The target is a DNA-binding Lrp family transcriptional regulator from Rhodobacterales.

Target sequence: MATCVFIQIRCKPGTTYSVADQIALREIHSELYSTSGDFDLLMKLYIPKGEDVGVYINDHLLDIEGIERSLTTMTFKVF

Starting minibinder sequence: SDGKTYMMTAEQDLNGDNRTTKITINDGLDPDNPLLTVVIDFKTKTVVVIIDSSVKDDVLAVMLEAVENYVRGFDLADFELIIEVN

Predicted complex (target, then binder):
Amino acid sequence: MATCVFIQIRCKPGTTYSVADQIALREIHSELYSTSGDFDLLMKLYIPKGEDVGVYINDHLLDIEGIERSLTTMTFKVF
Amino acid sequence: SDGKTYMMTAEQDLNGDNRTTKITINDGLDPDNPLLTVVIDFKTKTVVVIIDSSVKDDVLAVMLEAVENYVRGFDLADFELIIEVN
Repeated sequence: MATCVFIQIRCKPGTTYSVADQIALREIHSELYSTSGDFDLLMKLYIPKGEDVGVYINDHLLDIEGIERSLTTMTFKVF
Repeated sequence: SDGKTYMMTAEQDLNGDNRTTKITINDGLDPDNPLLTVVIDFKTKTVVVIIDSSVKDDVLAVMLEAVENYVRGFDLADFELIIEVN
């Protein structure tokens, strides 16, 4: 089952459009929004079944120049 | 098992030379009271695990599995592991 995650991204001053362009070029997001407050971008993405979540994010997102912080949110239920 | 929904967040800090990943798990209805915190610091090569003493063993096992699924593939073999129960 593919994992849906939401990632909030804080960018270095003046780099937000560049970071957003790189995300779009890589085609890694399902949805991408510009936001205000402590973060600059909000991204929804699906991580393919069988992928390691942290490594996938590191490999596909976090090497983009300009990113200072990311915050990934997900939920799970204990049965 | 308790049938509850838990929230896991993973924060990567890349500011300057920082390279940390902080993972927290809380009850989805109580976000200010983390039940499990894992801090991975790639500069100091440490993993700090902080466990709230109220967490039952069967719930803790599921929480640790969720963290493992996130960090699987990270090269942590030579990291110092520090575990604290609060």

All structures here are computed, so every effect on binding is a prediction rather than a measurement.

## Design 1: positions 66 and 73

Two changes in the binder's helix come first: alanine 66 to asparagine and glycine 73 to alanine. Ala66 rests against target Phe76, while Gly73 only grazes target Asp52 and Val55. Predicted binding is stronger, and this becomes the running best.

Asn66 keeps the Phe76 contact, and Ala73 now packs against Val55. The added methyl group may supply hydrophobic contact and steady the helix, though neither change is tested alone.

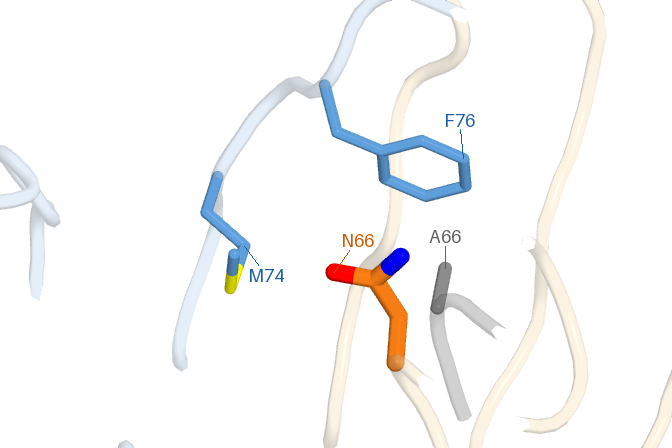
Alanine 66 to asparagine beside target Met74 and Phe76, with the old side chain gray, the new one orange and target residues blue. Throughout, dashed lines are the polar contacts of just the one model drawn; the text goes by what most predictions agree on, which may be fewer bonds.

## Design 2: positions 2 and 72

The binder changes are aspartate 2 to valine and arginine 72 to histidine. Asp2 lightly brushes target Val78, and Arg72 forms a salt bridge with target Asp52. The predicted effect is negative, so both are dropped.

Val2 only skims target Phe79, and the shorter, mostly neutral His72 loses the salt bridge. Binder Ser1 and Gly3 also lose hydrogen bonds to the target's tail, so either site could be responsible.

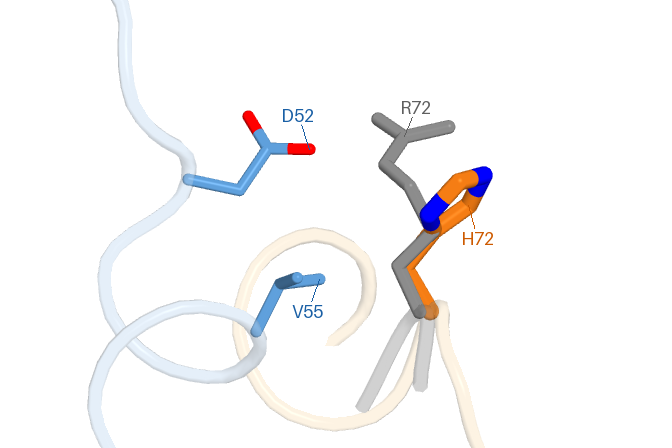
Arginine 72 to histidine, with target Asp52 and Val55.

## Design 3: position 40

Isoleucine 40 to valine shortens a side chain in the binder's third strand that has no stable contact with the target. The modelled interaction gets stronger, and the change joins the running best.

Val40 makes no stable contact either, but binder Met63 now meets target Phe76, and binder Ala73 meets target Asn58. The effect is probably indirect, perhaps through how the helix settles against the binder's sheet.

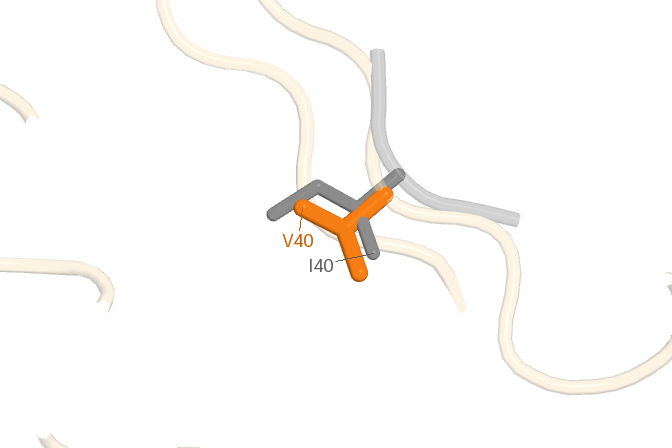
Isoleucine 40 to valine, with no target residue near enough to draw.

## Design 4: positions 6 and 9

In the binder's first strand, this design takes tyrosine 6 to valine and threonine 9 to tyrosine. Tyr6 packs against target Phe76 and Val78 and makes a backbone hydrogen bond with Phe76; Thr9 touches target Thr73. The pair is computed to be strongly unfavorable and is discarded.

Both new residues keep the same partners, while binder Ser1 loses its hydrogen bond to target Phe79. Valine may cover the hydrophobic patch less well than an aromatic ring, but the contacts alone do not explain so large a drop.

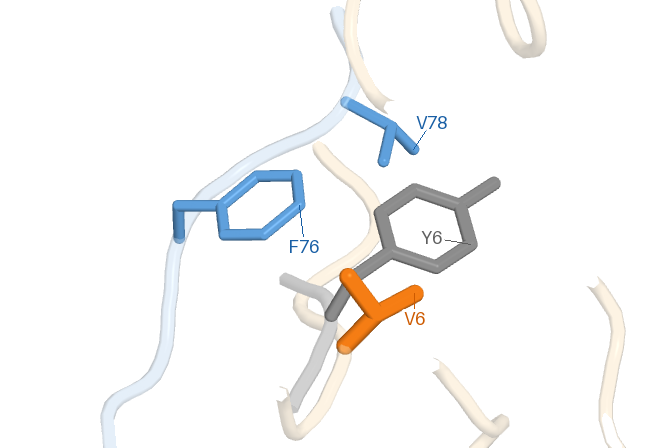
Tyrosine 6 to valine, with target Phe76 and Val78.

## Design 5: position 69

The single change is asparagine 69 to serine in the binder's helix, where Asn69 makes backbone hydrogen bonds with target Val53 and Gly54. Predicted binding is much weaker, and Asn69 stays.

Ser69 hydrogen-bonds to target Asp52 instead, and the recently gained contacts of binder Met63 and Ala73 disappear. A side chain can influence where its backbone sits, so the helix may have shifted off its seat.

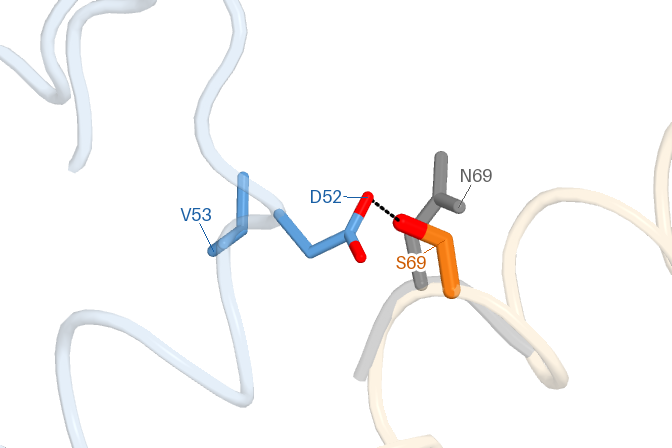
Asparagine 69 to serine, with target Asp52 and Val53.

## Design 6: positions 16 and 69

Here the binder takes glycine 16 to proline and asparagine 69 to histidine. Gly16 lies in a loop with no lasting target contact, and Asn69 bonds to the backbone of target Val53 and Gly54. The predicted effect is positive, and both enter the running best.

His69 hydrogen-bonds to target Asp52 as serine did, but also packs against it and keeps the Gly54 backbone bond, which may be the important difference. Pro16 stays clear of the target and could stiffen its loop. The credit cannot be divided between them.

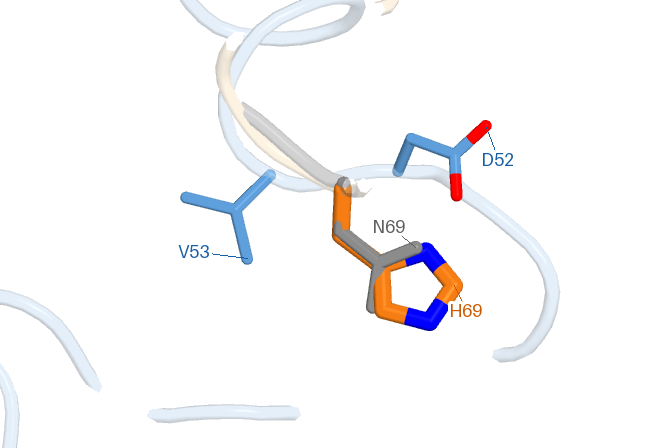
Asparagine 69 to histidine, with target Asp52 and Val53.

## Design 7: positions 14 and 72

Leucine 14 to isoleucine is paired with arginine 72 to tyrosine. Binder Leu14 nestles against target Leu62, Ile67 and Glu68, and binder Arg72 touches target Val55 while forming its salt bridge with Asp52. Together they are expected to hurt a great deal, and neither is kept.

Ile14 has the same partners as leucine, whereas Tyr72 retains only Val55. The lost charge pair or isoleucine's different branching could account for the result.

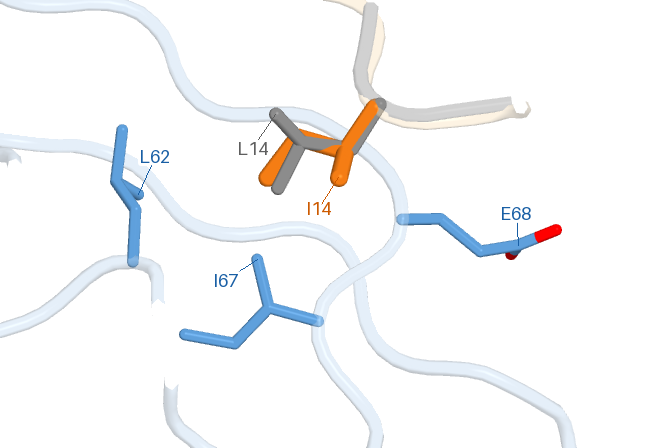
Leucine 14 to isoleucine, with target Leu62, Ile67 and Glu68.

## Design 8: positions 15 and 74

Two binder loops gain negative charge: asparagine 15 to aspartate and phenylalanine 74 to aspartate. Asn15 grazes target Glu68, and Phe74 grazes target Asn58. The modelled interaction gets far weaker, leaving the running best as it is.

Asp15 remains near Glu68, Asp74 has no stable contact, and binder Arg72 loses its salt bridge to target Asp52. Repulsion from these acidic target residues is a plausible cause, as is removal of the phenyl ring.

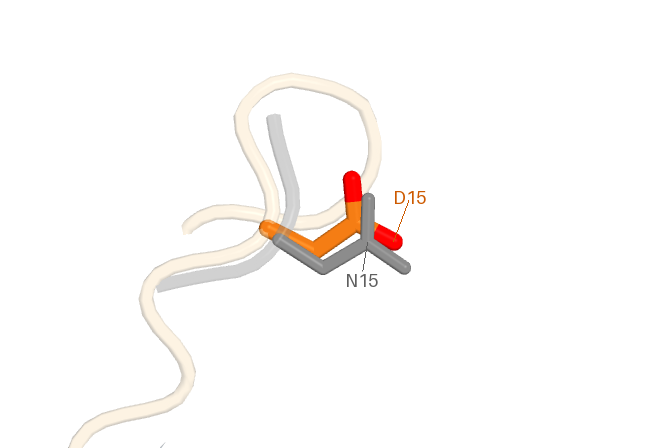
Asparagine 15 to aspartate, with no target residue within drawing range.

## Design 9: positions 3 and 63

The next binder changes are glycine 3 to glutamate and methionine 63 to asparagine. Gly3 makes a backbone hydrogen bond with target Val78, and Met63 now sits only lightly against target Phe76. The predicted effect is strongly negative, and both are rejected.

Neither new residue holds a target contact. Binder Ser1 also lets go of target Phe79, and binder Tyr6 no longer packs against Phe76. The strand's tip may need glycine's flexibility, or polar Asn63 may disturb the neighboring hydrophobic patch.

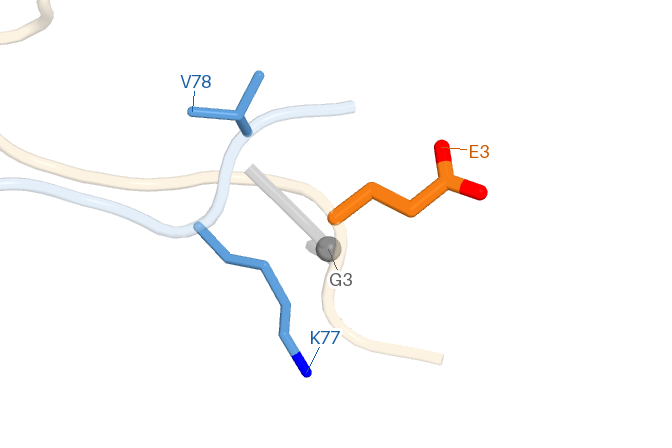
Glycine 3 to glutamate, with target Lys77 and Val78.

## Design 10: positions 9 and 72

Threonine 9 to tyrosine returns, now with arginine 72 to asparagine. Binder Thr9 touches target Thr73, and binder Arg72 engages target Asp52 and Val55. Predicted binding is essentially unchanged, and the running best is retained.

Tyr9 still meets Thr73, and Asn72 replaces the salt bridge with a hydrogen bond to Asp52. Unless the changes offset each other, a neutral polar partner for Asp52 suffices here. The result also points toward Val6 as the likelier problem in design 4.

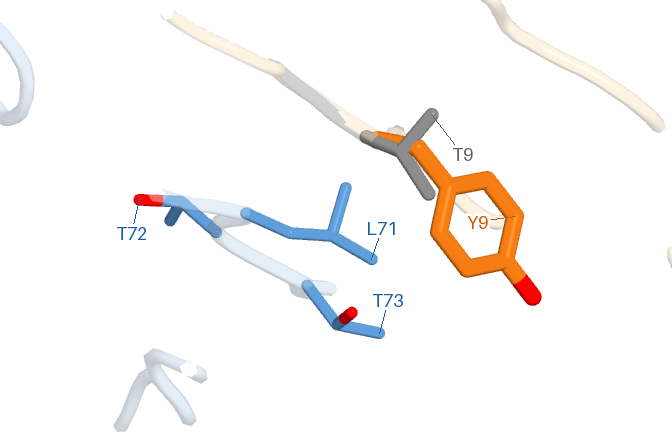
Threonine 9 to tyrosine, with target Leu71, Thr72 and Thr73.

## Design 11: positions 7 and 74

This design combines methionine 7 to glutamine with phenylalanine 74 to methionine. Binder Met7 lies against target Thr73, while binder Phe74 just reaches target Asn58. The combination is computed to be highly unfavorable and is not carried forward.

Met74 gains packing against target Val55 and Asn58, but Gln7 only skims target Met74 and Thr75. Binder Ser1, Gly3 and Lys4 lose hydrogen bonds to the target's tail, suggesting that a fraying strand outweighs the added packing.

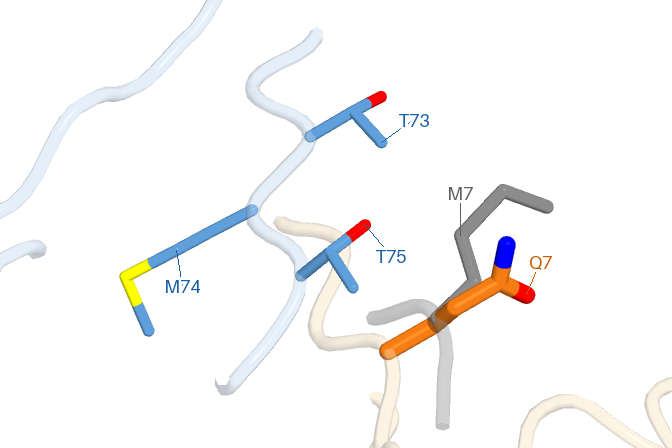
Methionine 7 to glutamine, with target Thr73, Met74 and Thr75.

## Design 12: position 14

Leucine 14 to histidine is tried alone, replacing the binder side chain that lies against target Leu62, Ile67 and Glu68. Predicted binding is far weaker, so Leu14 remains.

His14 keeps Ile67 and Glu68, reaches target Arg69 and Ser70, and hydrogen-bonds to Ser70, but leaves Leu62. A flat, polar ring probably fits this hydrophobic spot less well than leucine does, despite the new bond.

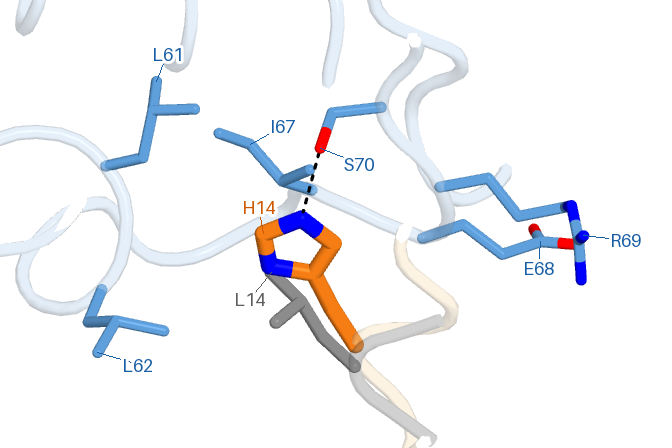
Leucine 14 to histidine, with target Leu61, Leu62 and Ile67 through Ser70.

## Design 13: positions 4 and 74

The binder changes are lysine 4 to arginine and phenylalanine 74 to proline. Lys4 bonds through its backbone to target Val78, and Phe74 brushes target Asn58. The pair is expected to hurt considerably and is set aside.

Arg4 preserves the backbone bond, while Pro74 has no stable contact and binder Arg72 parts from target Asp52. Proline may distort the end of the helix. Every design replacing Phe74 has fared poorly, hinting at a structural role, though each carries another change.

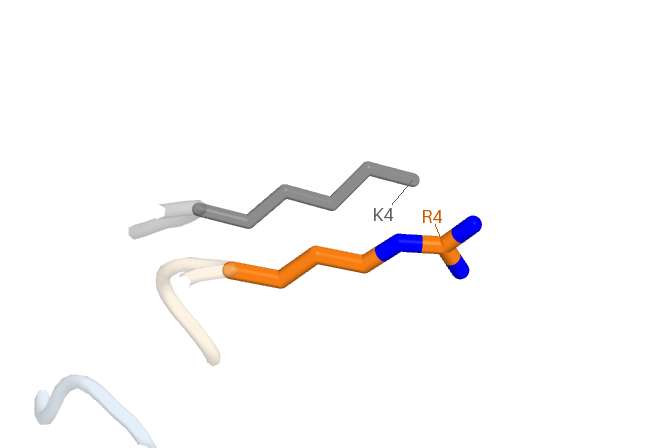
Lysine 4 to arginine, with no target residue close enough to show.

## Design 14: positions 1 and 14

Serine 1 to valine accompanies leucine 14 to tyrosine. Binder Ser1 hydrogen-bonds to the backbone of target Val78 and Phe79, and binder Leu14 packs against target Leu62, Ile67 and Glu68. The modelled interaction gets much weaker, and neither change is adopted.

Val1 bonds to the same residues through its backbone and packs against both. Tyr14 keeps leucine's partners and adds target Arg69 and Ser70, hydrogen-bonding to the latter. As with histidine, binder Tyr70 loses target Val53, so a ring at position 14 may push the binder out of place, though Val1 could contribute.

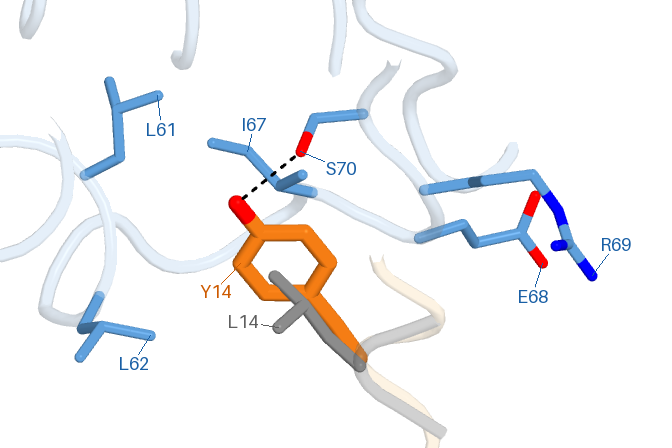
Leucine 14 to tyrosine, with target Leu61, Leu62 and Ile67 through Ser70.

## Design 15: position 70

Tyrosine 70 to lysine alters a residue in the binder's helix that rests against target Val53 and Gly54. The predicted effect is sharply negative, and Tyr70 is kept.

Lys70 makes only glancing contact with target Gly54, Ile57, Asn58 and Thr72. A flexible, charged chain is likely a poor substitute for a broad ring on this largely nonpolar surface.

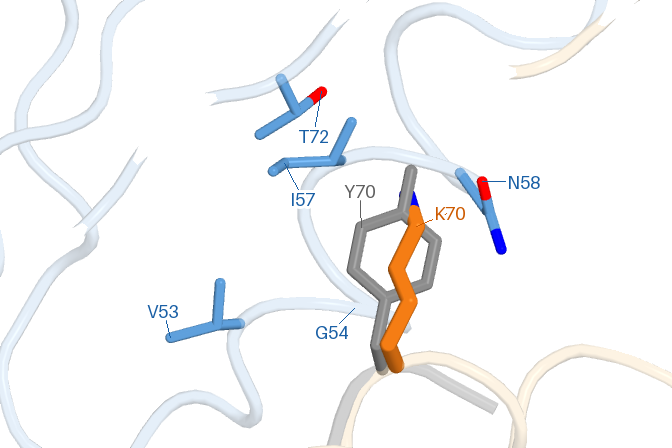
Tyrosine 70 to lysine, with target Val53, Gly54, Ile57, Asn58 and Thr72.

## Design 16: positions 11 and 13

In the binder's first strand, the changes are glutamate 11 to asparagine and aspartate 13 to glutamate. Both original residues form salt bridges with target Arg69, and Glu11 also touches target Leu71. The pair is computed to be very unfavorable and is discarded.

The model cannot place this variant on the target reliably, so its contacts are unknown. Removing one negative charge and lengthening the other side chain may disrupt the pairing with Arg69.

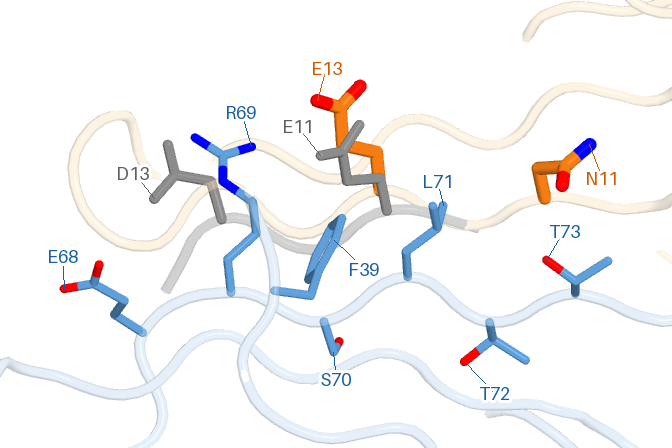
Glutamate 11 to asparagine and aspartate 13 to glutamate, laid onto the earlier design's pose, with target Phe39 and Glu68 through Thr73.

## The overall best and what the target wants

Design 6 is the overall best, carrying Pro16, Val40, Asn66, His69 and Ala73. Its predicted binding is much stronger than that of the starting design, and its interface is modelled with confidence.

Final sequence: SDGKTYMMTAEQDLNPDNRTTKITINDGLDPDNPLLTVVVDFKTKTVVVIIDSSVKDDVLAVMLENVEHYVRAFDLADFELIIEVN

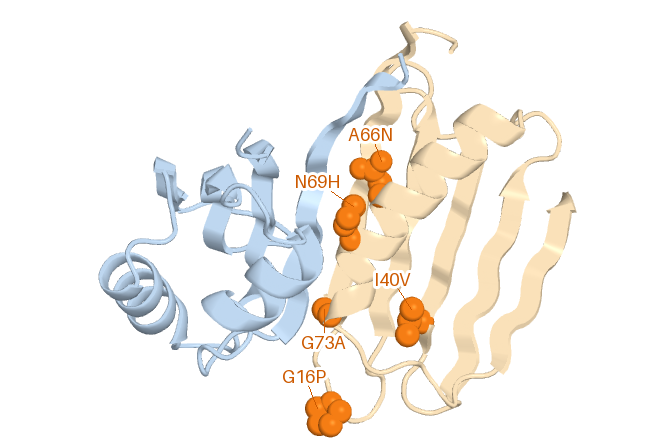
The final complex, with the target pale blue, the binder pale orange and side chains that differ from the start as orange spheres.

The predictions favor a binder whose first strand pairs, backbone to backbone, with the target from Glu68 to Val78, with the tip held down by binder Ser1, Gly3 and Lys4. Along this stretch they favor hydrophobic cover for target Phe76 and Val78 from binder Tyr6, Ile25, Val59 and Val62, acidic residues at binder positions 11 and 13 facing target Arg69, and leucine at binder position 14 against target Leu62 and Ile67.

On the binder's helix, the preferred set is His69 bonding to target Asp52 and Gly54, aromatic Tyr70 over target Val53 and Gly54, and small Ala73 against target Val55. Position 72 appears to want a hydrogen-bonding partner for Asp52, either arginine or possibly asparagine.

The clearest things to avoid in the binder are histidine at 14, serine at 69 and lysine at 70. Paired changes also argue, less firmly, against shrinking Tyr6, replacing Gly3, Met7 or Phe74, and adding negative charge near target Glu68. Extra contacts are not expected to help when the strand pairing or hydrophobic fit suffers.